# Editing a minibinder against a bacterial STAS/SEC14 domain-containing protein

The starting design was a 69-residue minibinder that laid its second and third helices against the helical C-terminal stretch of its target, a bacterial STAS/SEC14 domain-containing protein.

Target sequence: MFIAHGEYQVFKRDQLCIIESRGPFNAEMVCKYSLEVDQVTQQMPETWGQIVIMHQDSLFTPQAEIEMSNAIIARRERGLLVSAVIISNSQVHMNIVAQVSNIYERAGISYAFFDDTGGAEQWALQQLSAHSESTTALYNFQKTLVV

Starting binder: SNYTFPASDANKSAPELRELLAELRRDYREARQIMAARPLSPKLRREFQDTSDRYKARIDHAERLLAQQ

This is the structural model for those sequences.
């Protein structure tokens, strides 16, 4: 399905929230689709990831950058671990990379950029699996402390 | 943050304390490496930090016991 200017789609698949959108984004748009992301992710596992597909001229206004960082902080507090980003068919690719990197650095989550959804999903699932392995390691460390 | 050392530590021989220290030091290094190298949720990071602090405390205590030999 083609994504028109100002449109977005949000759905979940297992531990992943899939967000596909086309900007430009202003603060109002960020708030609207963040509410939809919140609804879609209400019943996620304790730890989850997002795949963000950004089409063409998906740039943020300065206020939208701030609102997106705030939204990502809130998602992090609700279990968001990693964000995998795909920028599709864009003549402003590096500008989007710079804005998204600033947003995620400010919000304090792990992120990476990919050419396609296959690589993005594989990376995100690997990060979630590593986190699950770390939970097991912690349990074993805690067992040693009491023996 | 409250952690009480297993009472058996005080009854260990010097060889037993060295074996305990080797195990504790390996686990401590691994925990610190995970914290440095992996994305951890805020909750898991706090639990790792607390557990790491307890390891350090037990290591310090075992070292004191060994020094009293």
């Amino acid at each position: 399905m083609f994504i028109a200017h100002g449109e977005y789609q949000v759905f979940k698949r297992d531990q992943l929230c899939i967000i596909e959108s086309r900007g430009p984004f202003n603060a109002e748009m960020v708030c609207k689709y963040s509410l939809e992301v919140d609804q879609v992710t209400q019943q996620m596992p304790e730890t989850w990831g997002q795949i963000v597909i950004m089409h063409q001229d998906s740039l943020f206004t300065p206020q939208a950058e701030i609102e997106m960082s705030n939204a990502i902080i809130a998602r992090r507090e609700r279990g968001l671990l990693v964000s995998a980003v795909i920028i599709s068919n864009s003549q402003v690719h590096m500008n989007i990379v710079a804005q998204v990197s600033n947003i995620y650095e400010r919000a304090g989550i792990s992120y990476a950029f990919f050419d396609d959804t296959g690589g993005a999903e594989q990376w995100a699932l690997q990060q979630l699996s590593a986190h699950s392995e770390s939970t097991t390691a912690l349990y074993n460390f805690q067992k040693t402390l009491v023996v | 943050s409250n952690y009480t050392f297993p009472a058996s530590d005080a009854n260990k021989s010097a060889p037993e304390l060295r074996e305990l220290l080797a195990e504790l030091r390996r686990d401590y290094r691994e925990a610190r490496q995970i914290m440095a190298a992996r994305p951890l949720s805020p909750k898991l990071r706090r639990e790792f930090q607390d557990t790491s602090d307890r390891y350090k405390a037990r290591i310090d205590h075992a070292e004191r016991l060994l020094a009293q030999q």

Both binder helices gathered around target Phe141, and the third also covered target Leu138 and Leu145. The loop between them reached target Leu81 and Val82, while the binder's N-terminal loop met the target's tail. All structures and binding outcomes here were predicted by computer, and none was measured.

## Tyr55→Leu

Binder Tyr55, in the third helix, lay against target Phe141, Thr144 and Leu145 and hydrogen-bonded to the Phe141 backbone. With leucine there, predicted affinity was essentially unchanged, and the starting design remained the current lead. Leu55 touched only target Leu145, though new contacts from binder Glu23 and Asp27 to target Thr144 may have compensated.

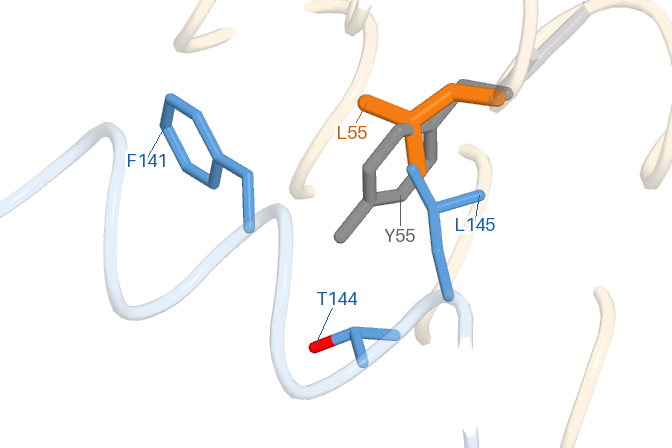
Tyr55→Leu, with the old side chain in gray, the new one in orange, and target Phe141, Thr144 and Leu145 in blue. Only one of the repeated predictions is pictured each time, with dashes for its possible hydrogen bonds; only those that persist from model to model count as bonds in the text.

## Pro42→Asp

At the start of the third helix, binder Pro42 rested against target Arg76. The aspartate variant was predicted to bind more tightly and became the current lead. Asp42 kept that contact and added a salt bridge to the arginine, which probably outweighed any repulsion from nearby target Glu77.

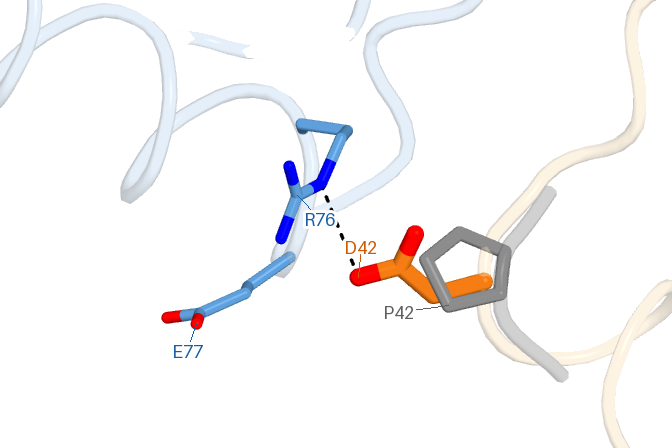
Pro42→Asp beside target Arg76 and Glu77.

## Asp42→Arg

This edit reversed the charge of binder Asp42, the partner of target Arg76. Predicted affinity fell, so aspartate stayed. Arg42 replaced the salt bridge with two neighboring positive charges, suggesting that target Arg76 matters more to this position than Glu77 does.

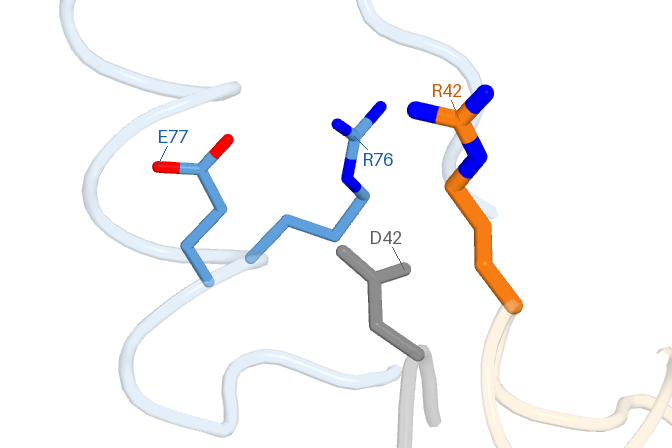
Asp42→Arg beside target Arg76 and Glu77.

## Tyr55→Phe

Phenylalanine removed the hydroxyl through which binder Tyr55 bonded to the backbone of target Phe141. The predicted effect was neutral, and the edit was not kept. The ring still met target Phe141 and Leu145, so the hydrogen bond appeared dispensable.

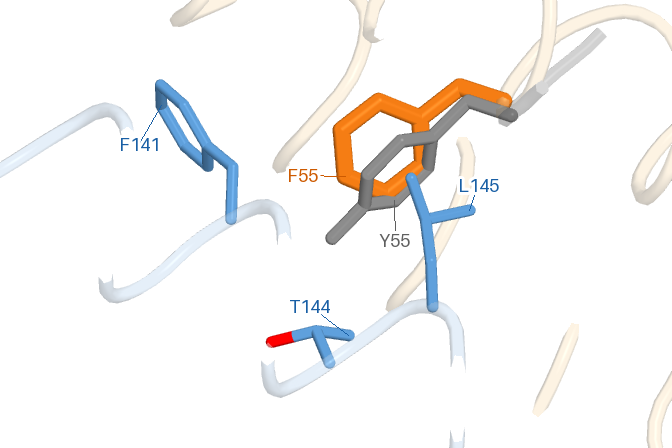
Tyr55→Phe with target Phe141, Thr144 and Leu145.

## Glu23→His

Binder Glu23, in the second helix, only grazed target Thr144. Histidine left predicted affinity about level, and the current lead stood. His23 made equally little contact, probably sitting too far toward the rim to matter.

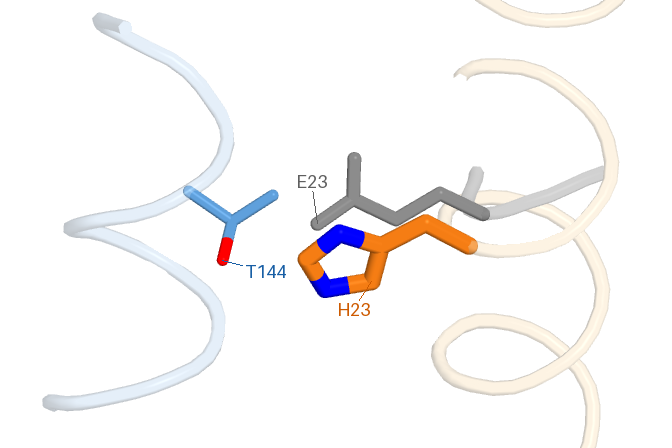
Glu23→His near target Thr144.

## Phe48→Glu

From the third helix, binder Phe48 pressed against target Ser134, Leu138 and Phe141. Predicted affinity fell sharply with glutamate, and the edit was dropped. Glu48 scarcely reached target Leu138. The likely cost was trading a broad nonpolar contact for a charge poorly suited to that greasy surface.

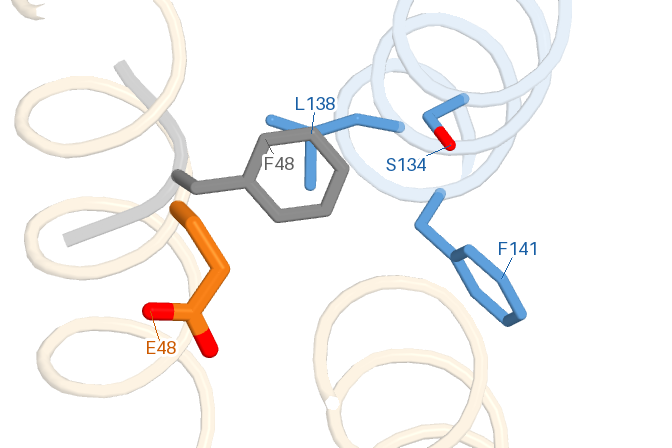
Phe48→Glu with target Ser134, Leu138 and Phe141.

## Lys43→Arg

Binder Lys43, early in the third helix, formed a salt bridge with target Glu46. The arginine variant was predicted to bind about as tightly, and lysine was retained. Arg43 made the same bridge, so either positive side chain seemed to serve.

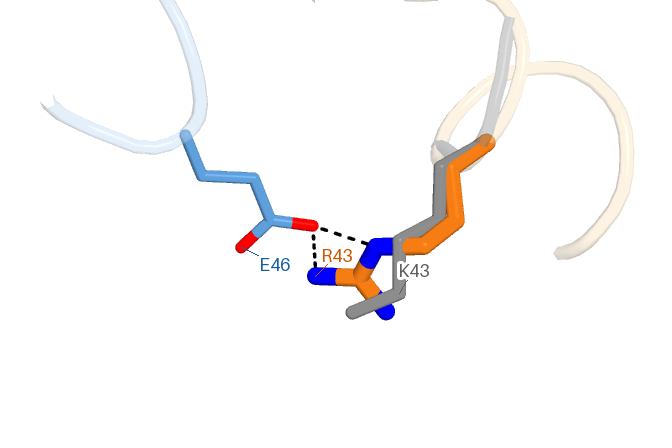
Lys43→Arg beside target Glu46.

## Arg38→Leu

In the connecting loop, binder Arg38 hydrogen-bonded to target Ser134. The predicted effect of leucine was strongly negative, leaving the current lead in place. Leu38 merely brushed target Ala130 and Ser134. Being shorter and nonpolar, it could not supply a hydrogen bond that probably helped anchor the loop.

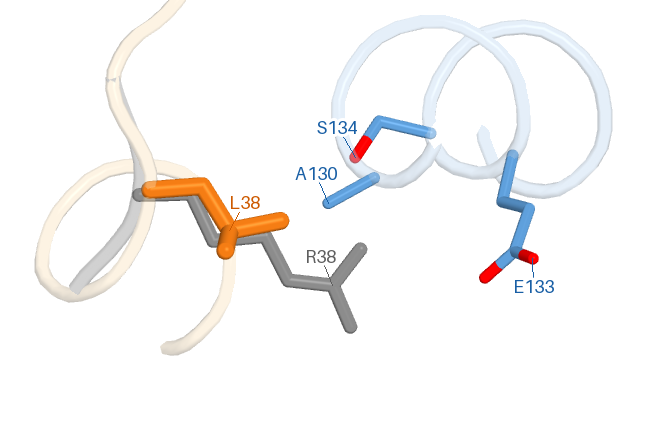
Arg38→Leu with target Ala130, Glu133 and Ser134.

## Pro39→Gly

Binder Pro39, in the same loop, sat on target Leu81 and Val82. The glycine variant was predicted to bind far more weakly and was set aside. Gly39 made only glancing contacts, and binder Arg38 lost its bond to target Ser134. Lost nonpolar bulk and a floppier loop may both have contributed.

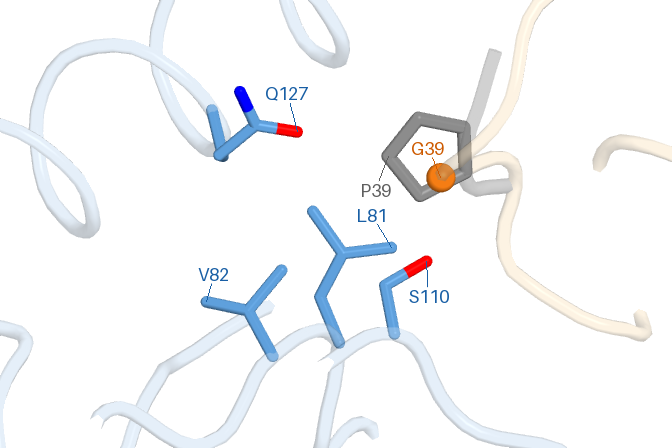
Pro39→Gly with target Leu81, Val82, Ser110 and Gln127.

## Tyr55→Leu alongside Asp42

Leucine again replaced binder Tyr55, which touched target Phe141, Thr144 and Leu145, this time in the design carrying Asp42. Predicted affinity hardly moved, and tyrosine stayed. As before, Leu55 kept only target Leu145, while binder Glu23 and Asp27 picked up target Thr144.

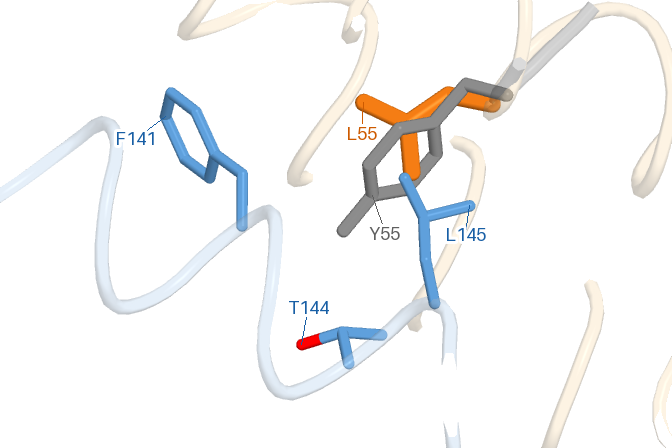
Tyr55→Leu with target Phe141, Thr144 and Leu145.

## Leu44→Asp

Binder Leu44, in the third helix, nestled among target His131, Ser134, Thr135 and Leu138. Aspartate was expected to reduce affinity greatly and was not adopted. Asp44 hydrogen-bonded to target His131 and Thr135 and still touched Leu138, but those bonds probably could not repay the cost of partly burying a charge. The binder's N-terminal loop also lost contacts with the target's tail.

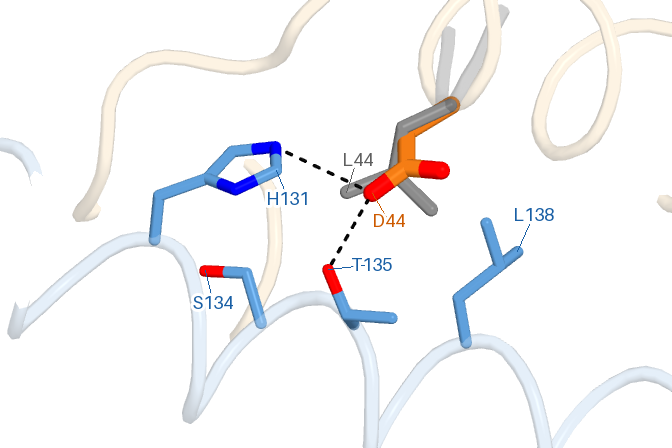
Leu44→Asp among target His131, Ser134, Thr135 and Leu138.

## Ala31→Trp

Binder Ala31, in the second helix, touched target Phe141. With tryptophan, predicted affinity decreased steeply, so alanine remained. Trp31 reached target Ala137 and Leu138 as well as Phe141, but binder Ile34 lost target Phe141 and binder Tyr3 no longer lay against target Leu145. The large ring may have gained its contacts by disturbing the fit elsewhere.

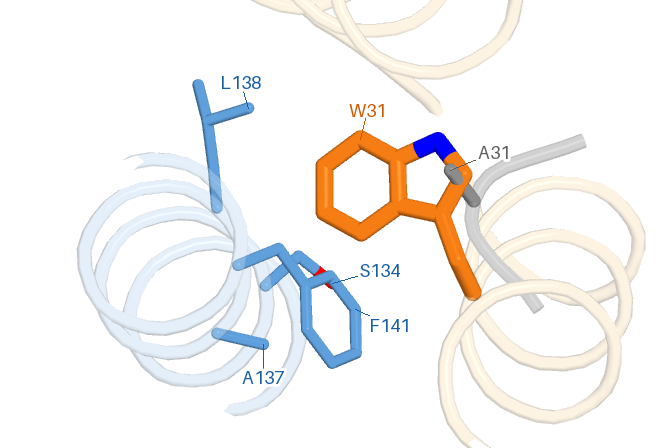
Ala31→Trp with target Ser134, Ala137, Leu138 and Phe141.

## Pro39→Ile

Isoleucine replaced binder Pro39, the loop residue resting on target Leu81 and Val82. Predicted affinity rose, and this variant, still carrying Asp42, became the current lead. Ile39 kept both contacts and extended to target Ser110 and Gln127, while binder Arg38 gained a hydrogen bond to the backbone of target Ala130. Taken with the glycine result, this suggested that filling the patch mattered more than proline's rigidity.

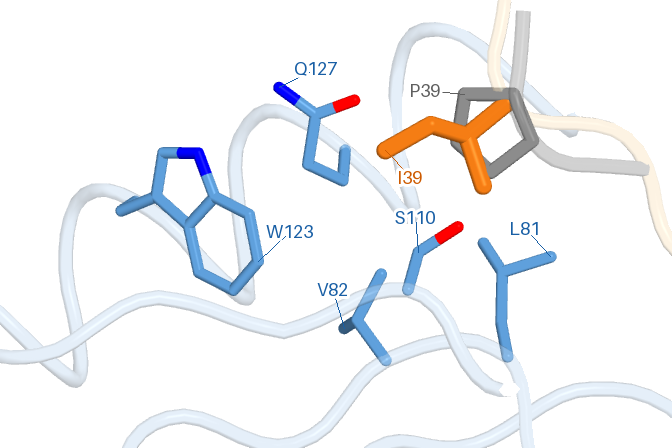
Pro39→Ile with target Leu81, Val82, Ser110, Trp123 and Gln127.

## Phe48→Ile

Binder Phe48 spanned target Ser134, Leu138 and Phe141, and isoleucine kept the position nonpolar. The variant was predicted to bind much more weakly and was discarded. Ile48 touched only target Leu138, and binder Thr51 lost its hydrogen bond to target Gln142. Hydrophobicity alone apparently could not replace the ring's reach.

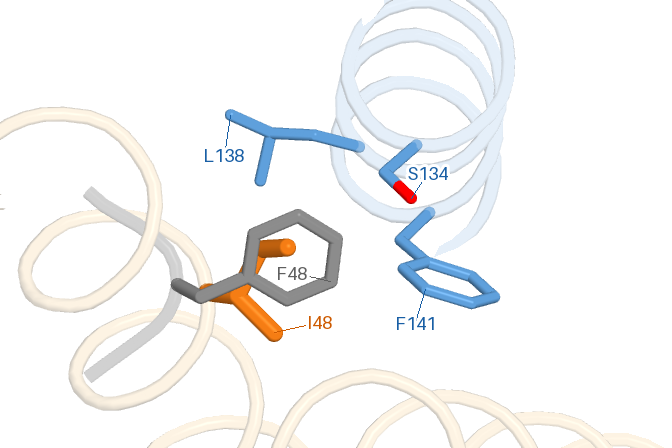
Phe48→Ile with target Ser134, Leu138 and Phe141.

## Tyr55→Ile

This edit put a branched side chain where binder Tyr55 met target Phe141, Thr144 and Leu145. No real change in affinity was predicted, and the current lead held. Ile55 retained only target Leu145, the contact shared by every residue tried here and perhaps all this position needed.

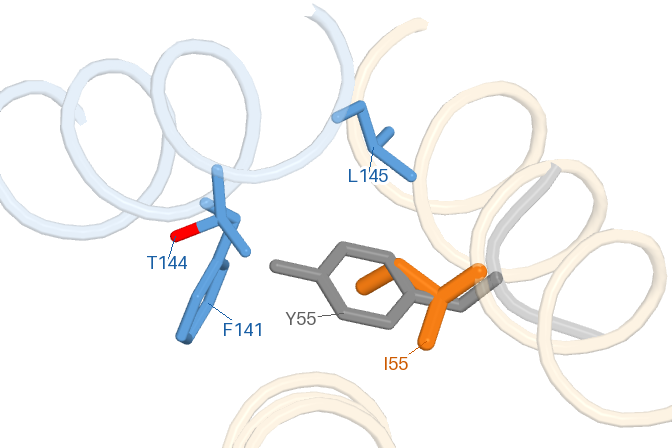
Tyr55→Ile with target Phe141, Thr144 and Leu145.

## Pro6→Ala

In the N-terminal loop, binder Pro6 leaned on target Val147. The predicted effect of alanine was negative, so proline stayed. Ala6 had no lasting contact with the target, and binder Tyr3 lost both its packing and its hydrogen bond with target Leu145. Proline may have held this loop in position.

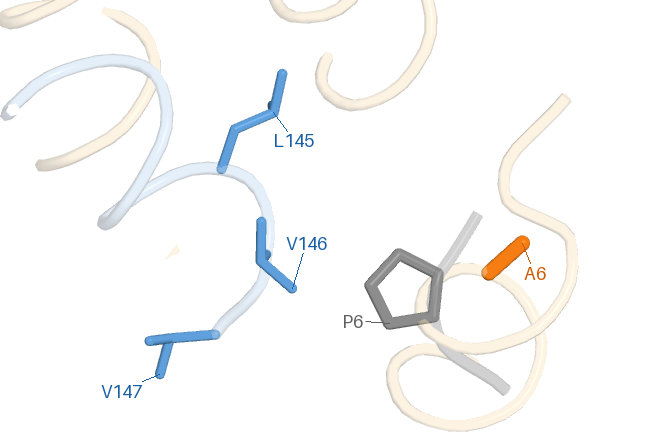
Pro6→Ala near target Leu145, Val146 and Val147.

## Glu30→Ile

Binder Glu30, in the second helix, flanked target Phe141. Predicted affinity was much the same with isoleucine, which was not carried forward. Ile30 also touched that ring, but binder Ile34 ceased to, possibly cancelling any gain.

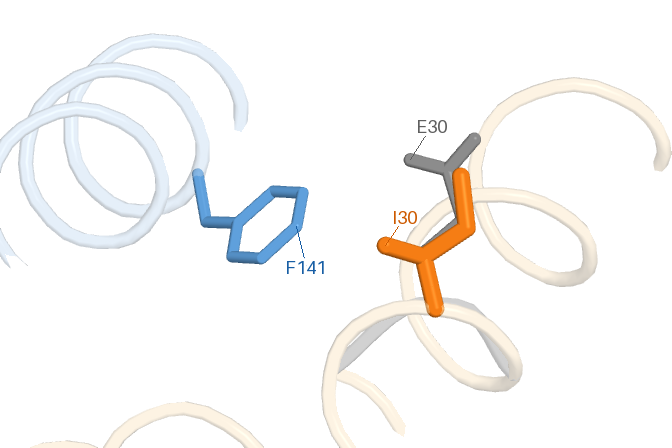
Glu30→Ile beside target Phe141.

## Glu47→Asn

Binder Glu47, in the third helix, lay against target Leu138. Asparagine was expected to reduce affinity substantially, and glutamate was kept. Asn47 still touched that leucine, so the local contacts did not explain the result. Farther away, binder Tyr3 lost target Leu145 and binder Tyr55 lost target Thr144. Asparagine's lower helix propensity may have shifted the fit, but that is conjecture.

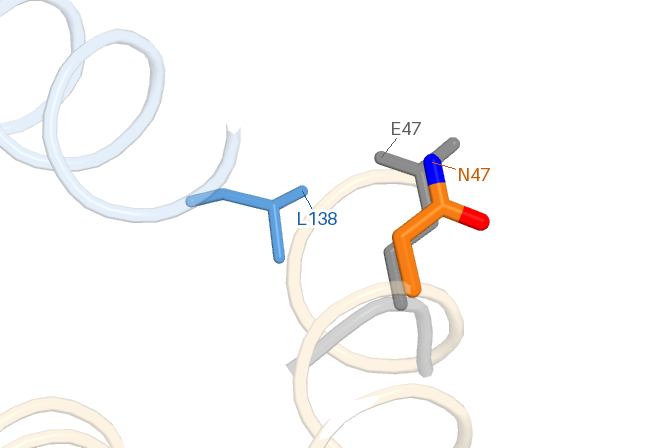
Glu47→Asn beside target Leu138.

## The final design: Pro42→Asp/Pro39→Ile

The best design carried Pro42→Asp/Pro39→Ile. It was predicted to bind far more tightly than the starting design, and its interface was modelled with confidence.

Final binder: SNYTFPASDANKSAPELRELLAELRRDYREARQIMAARILSDKLRREFQDTSDRYKARIDHAERLLAQQ

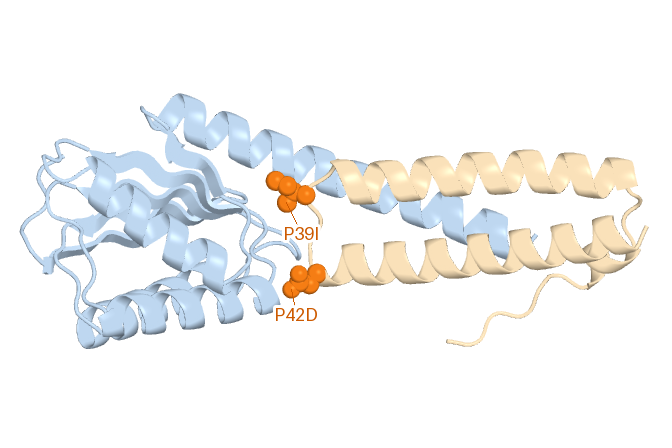
The final complex, with the target in pale blue, the binder in pale orange, and the side chains from Pro42→Asp/Pro39→Ile as orange spheres.

## What this target wants from a binder

The predictions favor a closely fitted nonpolar core along target Ser134, Leu138 and Phe141, with an aromatic ring at binder position 48, leucine at 44 and a small residue at 31. Around it, they favor a bulky nonpolar side chain at binder 39 over target Leu81 and Val82, and a negative charge at binder 42 facing target Arg76. They also support keeping binder Arg38, Pro6 and, for less clear reasons, Glu47.

There was more freedom at binder 55, where aromatic and aliphatic residues all reached target Leu145, and at binder 43, where lysine or arginine paired with target Glu46. Binder positions 23 and 30 each tolerated the one edit tried.

On the binder, the predictions argue against acidic residues at 44 or 48, a smaller aliphatic residue at 48, tryptophan's bulk at 31, glycine at 39, a nonpolar residue at 38 and a positive charge at 42.